# Mutating a minibinder against an FHA domain

The target is an FHA domain-containing protein from unclassified Candidatus Peregrinibacteria, and the sequence used may be just one domain of it.

Target sequence: MTTPAPLFLTLGTTRVRVTKSPTIVGRHWTADIRLPLADVSRRHCELLWKNDQWTVRDLESLNGTSVNENQINKEIPLQEGDILRIGSFALHVAFAAEEEGE

The site combines strand residues, including L11, T14 to R17, I33 to L35 and F89, with loop residues such as D32 and P36 to A38. An 87-residue minibinder meets it with helices 2 and 3.

Starting binder: DEDELERYLRILLREAPEAVKEMKEKIKKLKDKKAREKAERNVESFEEFLKELRKMLREGRKPKYYNESHVFALQIILIAKEKLLSQ

Modelled complex:
């Protein structure tokens, strides 16, 4: 068992740190990362640390989950710089924190 | 720093309701039915989230339910307002 490496999801100048596996992304208060958007399902997708990498899988969301413009139909690994799309919002995947406000 | 997170959260909690108010005013002026309905659904979701977060803070249970993801969610509301107003 390995300790999860840092994962950040970034939108514009704001970001959120993924701190645990599994992490649920969704609109509902039970999600670990909340996206309060109408086109995001209550439990939309799941981020998992497996085999020394972060993966994402769709949780049968209404509008689907895409990585780099490809709607996913299975659990896939995330790479630095990937674009994770959840509903109408695109989140950038990063594995290192970057300074803001230079 | 938990004090800095809470301070930032409270600033955004003052700004987000104003952003929703601005969105509601813009929605009244939108002529495209689909765009208006989409914006209305998002505003409803934003209002539900804000009501829930304010209730959590009023009840004094802050450490249990708020963190960076709530700040992130509030910032999404502000971004959504900017996108709507630019149309």
């Amino acid at each position: 068992m390995t300790t999860p490496a840092p994962l950040f999801l970034t939108l514009g100048t704001t970001r959120v740190r993924v701190t645990k596996s599994p992490t649920i992304v969704g609109r509902h208060w039970t999600a670990d990362i909340r996206l309060p958007l109408a086109d995001v399902s209550r439990r939309h997708c799941e981020l998992l640390w497996k085999n020394d990498q972060w993966t994402v899988r769709d949780l049968e969301s209404l509008n689907g989950t895409s990585v780099n413009e490809n709607q996913i139909n299975k659990e896939i690994p995330l790479q630095e710089g990937d674009i994770l799309r959840i509903g109408s919002f695109a989140l950038h995947v990063a594995f290192a924190a970057e300074e803001e406000g230079e | 720093d938990e004090d800095e997170l809470e301070r930032y959260l409270r600033i955004l909690l003052r700004e987000a309701p104003e952003a929703v108010k601005e969105m509601k005013e813009k929605i009244k002026k939108l002529k495209d039915k689909k765009a208006r309905e989409k914006a209305e659904r998002n505003v409803e979701s934003f209002e539900e989230f804000l009501k829930e977060l304010r209730k959590m803070l009023r009840e004094g249970r802050k450490p249990k339910y708020y963190n960076e993801s709530h700040v992130f969610a509030l910032q999404i509301i502000l971004i959504a307002k900017e996108k709507l107003l630019s149309q």

All structures and binding effects here come from computer modelling, not experiment. Each candidate adds mutations to the best binder so far, called the template, and is compared with it.

## F46M/E48D/E52D

In helix 2, F46 rests on the target's P36 and L37, E48 has no steady contact, and E52 lies against target W29 while forming a salt bridge with R34. The candidate ranks better and becomes the template. M46 only grazes its partners, D48 brushes R34, and D52 keeps the bridge without W29. A shorter acid evidently still reaches the arginine, but no single mutation can be credited.

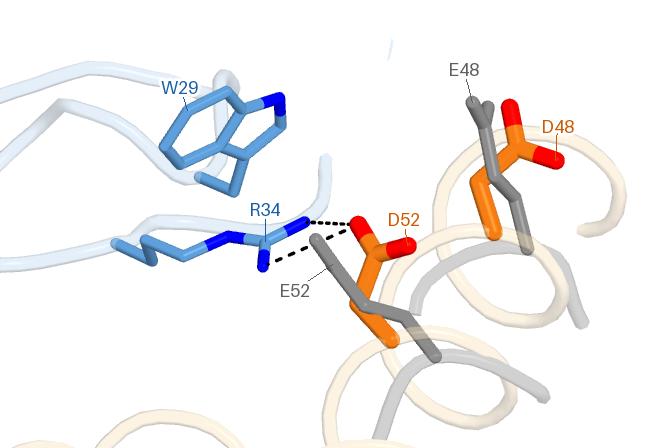
E52D and E48D near target W29 and R34, with old side chains gray, new ones orange and target residues blue. Dashes in these pictures mark polar contacts in a single prediction; the text follows the consensus of the predictions, so the two can differ.

## E40K/Q75R

E40 has no lasting target contact, while Q75, in helix 3, touches and hydrogen-bonds to the target's T14. The pair is predicted to be tolerated, with no gain, so the template stays. K40 remains uninvolved, and R75 moves the hydrogen bond to target T13, perhaps an even exchange.

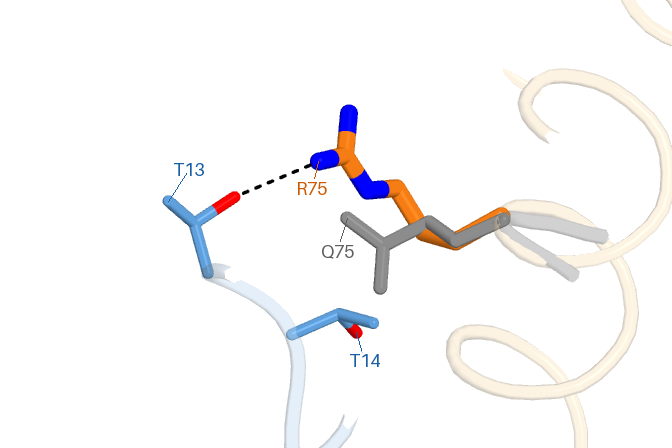
Q75R with target T13 and T14.

## F72L/I76L/A80L

Along helix 3, F72 covers the target's T14, R15, V16, I33 and L35, I76 contacts L11, L37 and F89, and A80 grazes F89. Predicted affinity is far lower. L80 reaches L37 and F89, but L76 trades L37 for L35, and L72 slides toward L11 and L91, leaving R15, I33 and L35. Leucine may be a poor substitute for a flat ring across these strands.

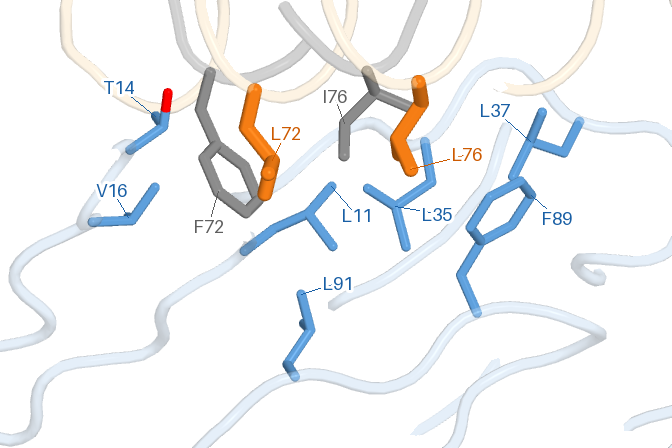
F72L and I76L among target L11, T14, V16, L35, L37, F89 and L91.

## F49V/E68Q

F49 lies on the target's R34 and P36, and E68 engages R17 through both a backbone hydrogen bond and a salt bridge. This candidate ranks worse. V49 keeps both partners with a smaller surface, while neutral Q68 retains the hydrogen bond but loses the bridge. Either change could be responsible.

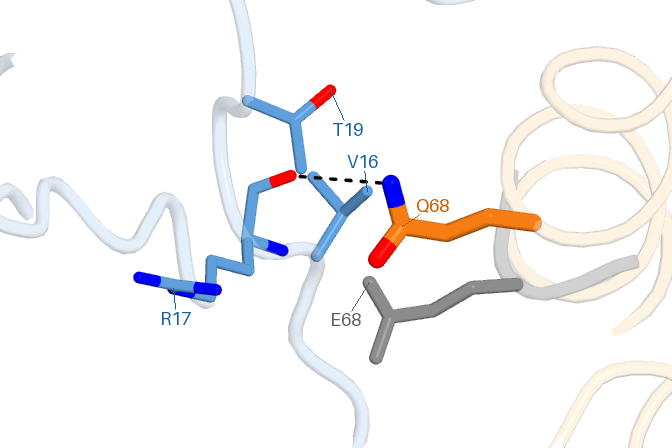
E68Q beside target V16, R17 and T19.

## S45A/Q75D

S45 sits against target L37, and Q75 bonds to T14. The score is essentially unchanged, and so is the template. A45 and D75 preserve these contacts, suggesting that neither the serine hydroxyl nor the glutamine amide is essential.

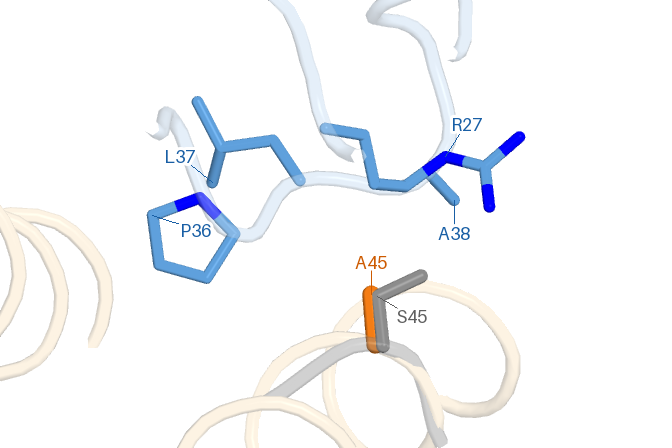
S45A near target R27, P36, L37 and A38.

## M46L/K83L

M46 lightly touches the target's P36 and L37, and K83 skims S88. The result is far inferior by the score. L46 packs more closely and L83 has no steady partner. Meanwhile, binder E68 loses its backbone bond to R17, F72 leaves L35 and I76 leaves L37, so a snugger helix 2 may come at the expense of helix 3.

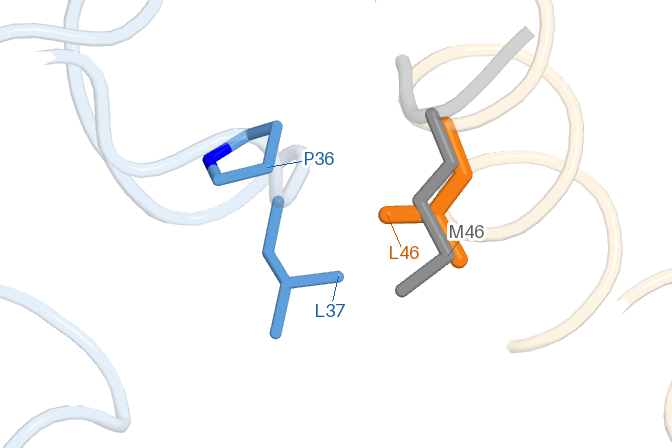
M46L with target P36 and L37.

## F49Y/F72Q/A73L

F49 contacts target R34 and P36, F72 spans the strands, and A73 tucks against P36. These mutations are predicted to be severely damaging. No reliable complex emerges, so new contacts cannot be read. Losing the ring at 72 and crowding position 73 are both plausible causes.

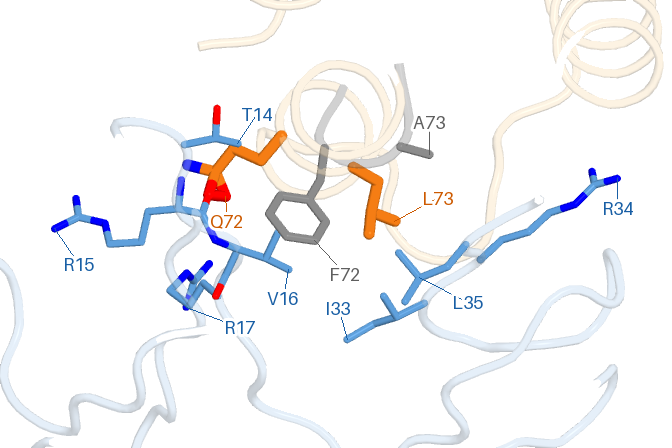
F72Q and A73L with target T14 to R17 and I33 to L35.

## A73W/A80I

Both alanines belong to helix 3, with A73 against the target's P36 and A80 just reaching F89. The candidate ranks much worse, and its placement on the target is uncertain. Tryptophan probably overfills the space at 73, although I80 may contribute.

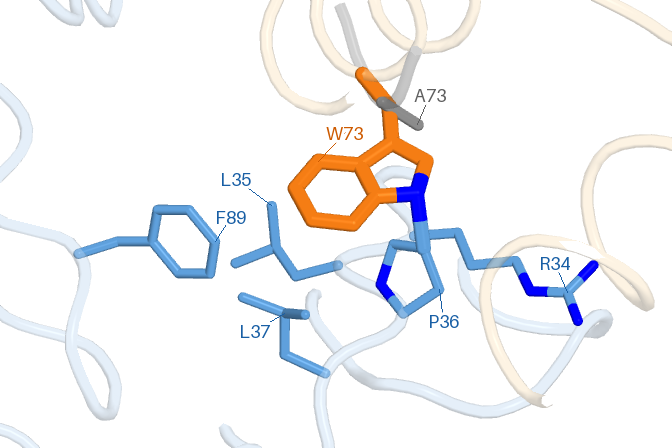
A73W with target R34, L35, P36, L37 and F89.

## S69N/A73S

S69 makes only glancing contact with target V16 and D32, and A73 rests on P36. Predicted affinity is higher, making this the new template. N69 hydrogen-bonds to the backbone of D32, and S73 to that of R34. Compact polar groups appear to suit this exposed main chain, even though binder E68 gives up its backbone bond to R17 and F72 leaves L35.

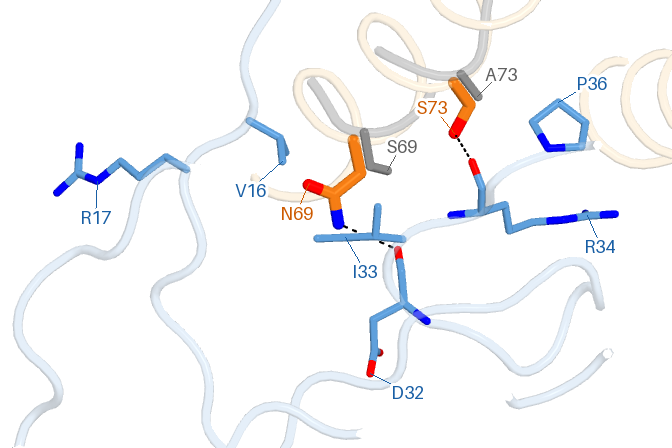
S69N and A73S near target V16, R17, D32, I33, R34 and P36.

## F49L/F72Y/I79V

F49 meets the target's R34 and P36, F72 covers T14 to V16 and I33, and I79 touches L11. By the score, the candidate is greatly inferior. L49 keeps its partners, but V79 makes only faint contacts. Y72 bonds to the R17 backbone and packs against V16 alone, so its hydroxyl may draw the ring out of place.

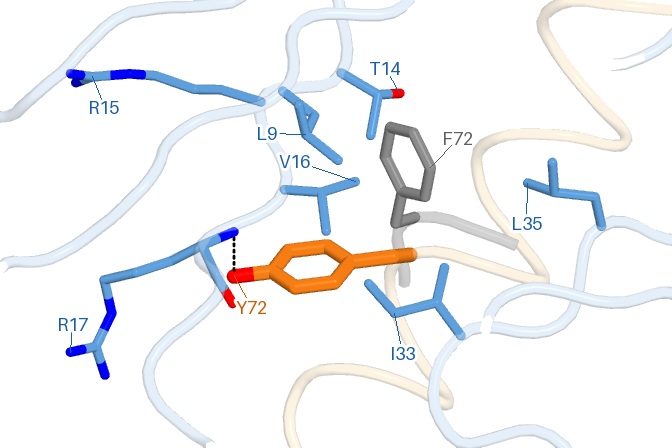
F72Y among target L9, T14 to R17, I33 and L35.

## N42L/S73D/I76T

In helix 2, N42 touches target L37 and bonds to the A38 backbone. S73 bonds to the R34 backbone, and I76 nestles among L11, L35, P36, L37 and F89. The combination ranks far worse, and the binder shifts. Both backbone bonds vanish, T76 loses L37, and D73 pairs with R34 while binder D52 lets go of it. The new salt bridge may merely displace the old one.

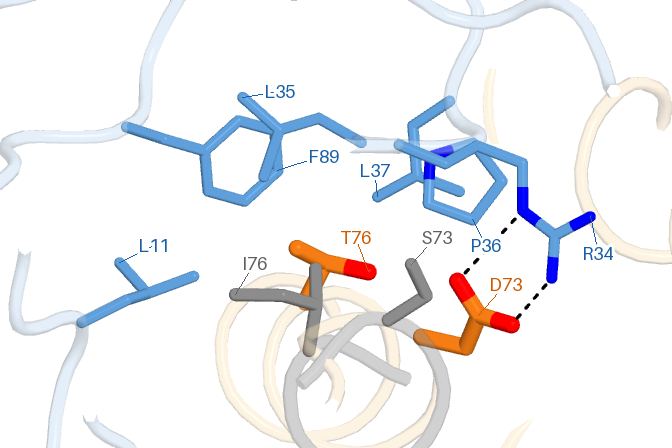
I76T and S73D with target L11, R34 to L37 and F89.

## R10K/S73A

R10, in helix 1, has no steady contact, whereas S73 bonds to the target's R34 backbone. Predicted affinity drops. K10 also stays clear of the target, and A73 only brushes R34 and P36, which points to the missing hydroxyl as the likely cause.

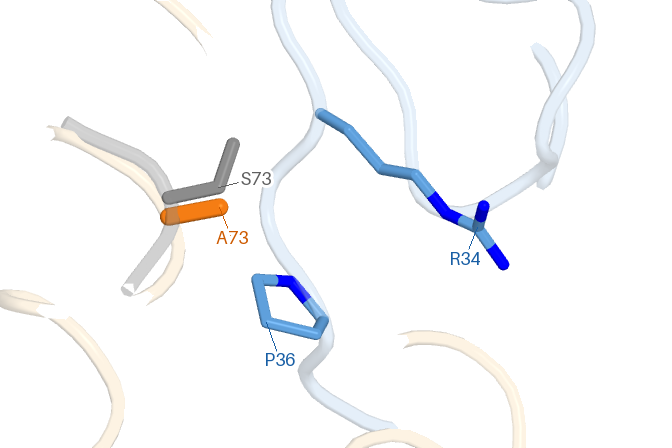
S73A beside target R34 and P36.

## R41Q/I79S

R41 skims target A38, and I79 leans on L11. The pair is predicted to be damaging. Q41 behaves much like the arginine, but S79 leaves L11 and hardly reaches T14. The cost probably comes from uncovering that nonpolar surface.

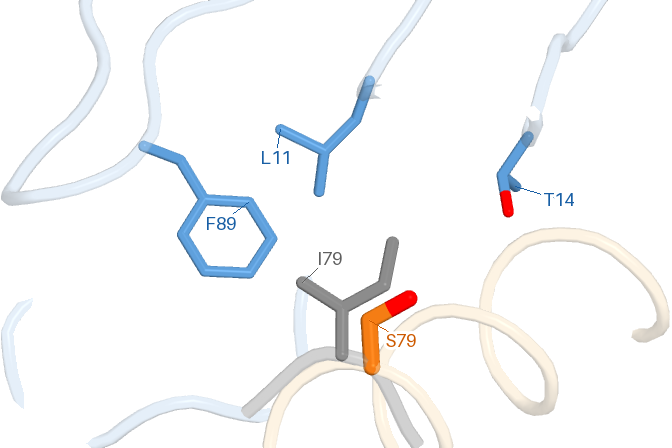
I79S near target L11, T14 and F89.

## D52E/S73E

Both residues engage target R34, D52 through its charge and S73 through its backbone. This candidate is far inferior by the score. E73 keeps the backbone bond and adds a salt bridge, while E52 disengages. As with D73, an acid here may compete with position 52 for the same arginine.

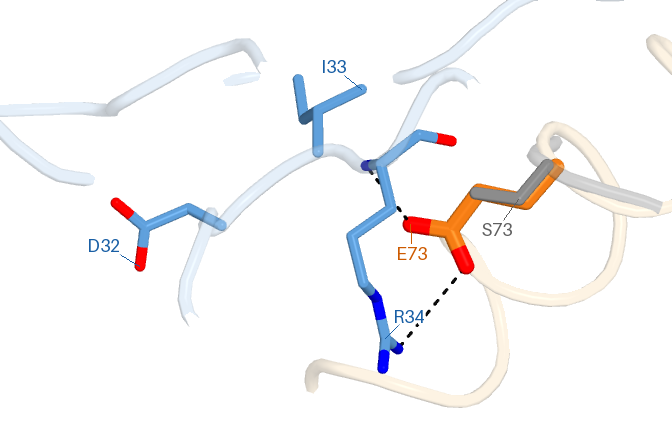
S73E with target D32, I33 and R34.

## N67L/A80M

N67 has no stable partner, and A80 falls just short of packing against the target's L37 and F89. The mutations are predicted to be advantageous and enter the template. L67 makes no steady contact, but M80 settles onto both residues, plausibly because its long, flexible chain spans the gap. Binder H70 gains R34 and I79 gains T14, while I76 withdraws from L35 to L37.

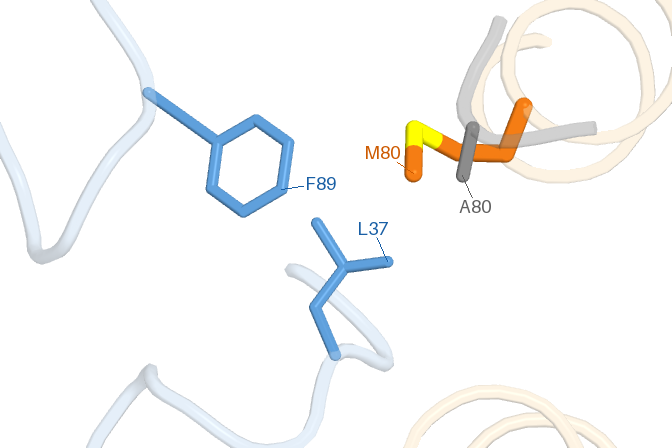
A80M with target L37 and F89.

## S73L/Q75T/M80L

S73 bonds to the target's R34 backbone, Q75 bonds to T14, and M80 covers L37 and F89. Predicted affinity falls steeply, and no dependable binding position is found. Every candidate so far with a bulky nonpolar residue at 73 has behaved this way, which makes L73 the main suspect.

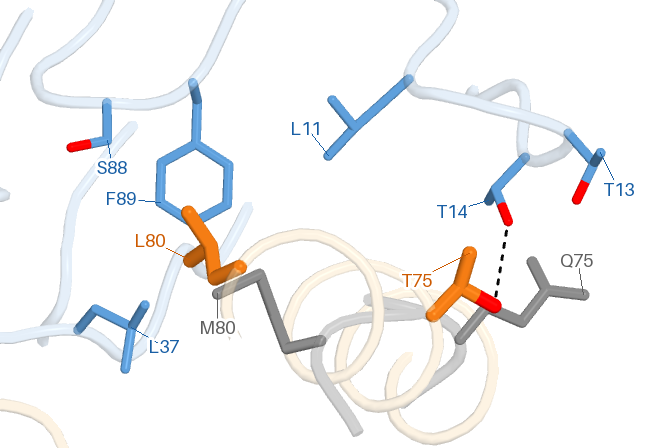
M80L and Q75T with target L11, T13, T14, L37, S88 and F89.

## S45D/F72V

S45 touches target L37, and F72 lies across T14, R15, V16 and I33. The candidate ranks much worse. D45 finds a salt bridge with target R27, but V72 retains only T14 and V16. The added charge pair apparently cannot make up for the missing ring.

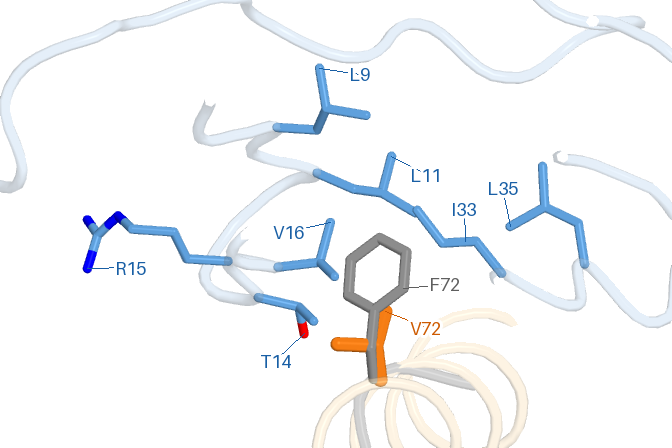
F72V among target L9, L11, T14 to V16, I33 and L35.

## R41E/Y65F/M80E

R41 grazes the target's A38, Y65 rests on K20, and M80 contacts L37 and F89. The set is predicted to be tolerated without benefit and is not kept. E41 still skims A38, F65 loosens from K20, and binder K38 gains a salt bridge with target D39. E80 keeps both partners, hinting that reach matters more here than strict hydrophobicity.

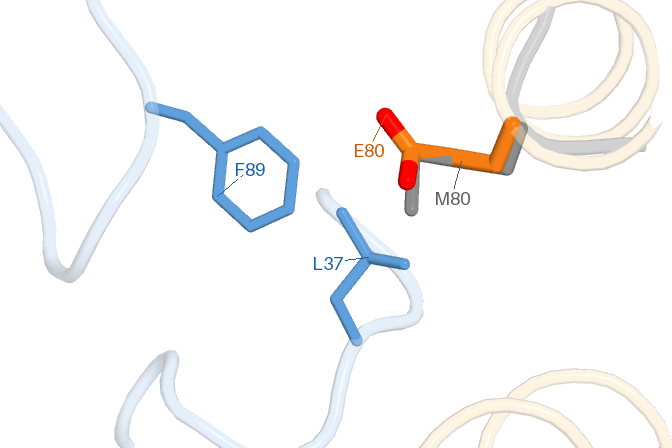
M80E with target L37 and F89.

## N69K/I77L

N69 touches target D32 and bonds to its backbone, while I77 contacts P36. The score marks this pair as far inferior. K69 still touches D32 but bonds to the A31 backbone instead, and L77 loses P36. Lysine may overshoot its partner, though the two effects cannot be separated.

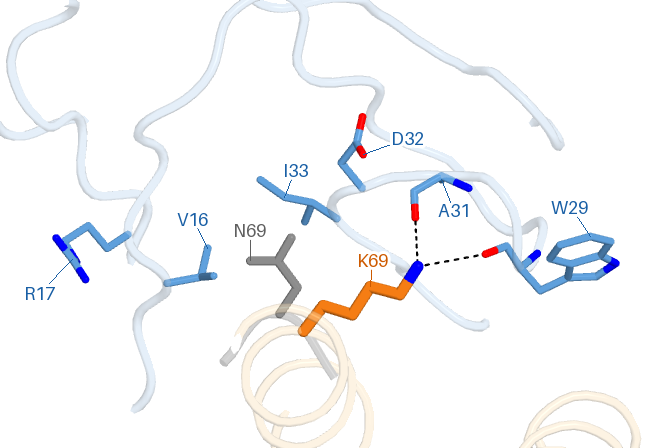
N69K near target V16, R17, W29, A31, D32 and I33.

## What the target wants from a binder

The best design carries F46M/E48D/E52D, S69N/A73S and N67L/A80M. It ranks far better than the start, and its interface is predicted with confidence.

Final binder: DEDELERYLRILLREAPEAVKEMKEKIKKLKDKKAREKAERNVESMEDFLKDLRKMLREGRKPKYYLENHVFSLQIILIMKEKLLSQ

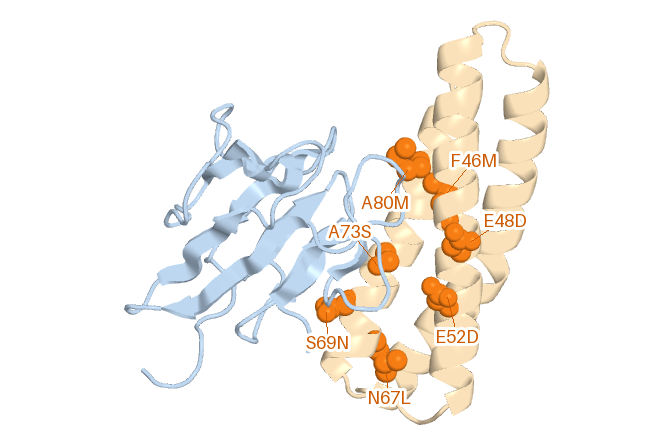
The final complex, with the target pale blue, the binder pale orange and side chains that differ from the start as orange spheres.

The predictions favor a nonpolar face on helix 3: phenylalanine at 72 across the target's strands, isoleucines at 76, 77 and 79 against L11, P36 and T14, and a long, flexible residue at 80 over L37 and F89. In helix 2, they favor F49 on the target's R34 and P36. Every candidate replacing F72 or F49 ranks worse, though always with other mutations present.

Compact polar residues supply the backbone hydrogen bonds, with binder N42 reaching target A38, N69 reaching D32 and S73 reaching R34. The charge of R34 appears best met by an aspartate at 52. Position 75 accepts varied polar side chains, and 45 accepts serine or alanine.

The predictions disfavor bulky or acidic residues at 73, smaller ones at 79, and new salt bridges gained at the cost of existing packing or backbone bonds.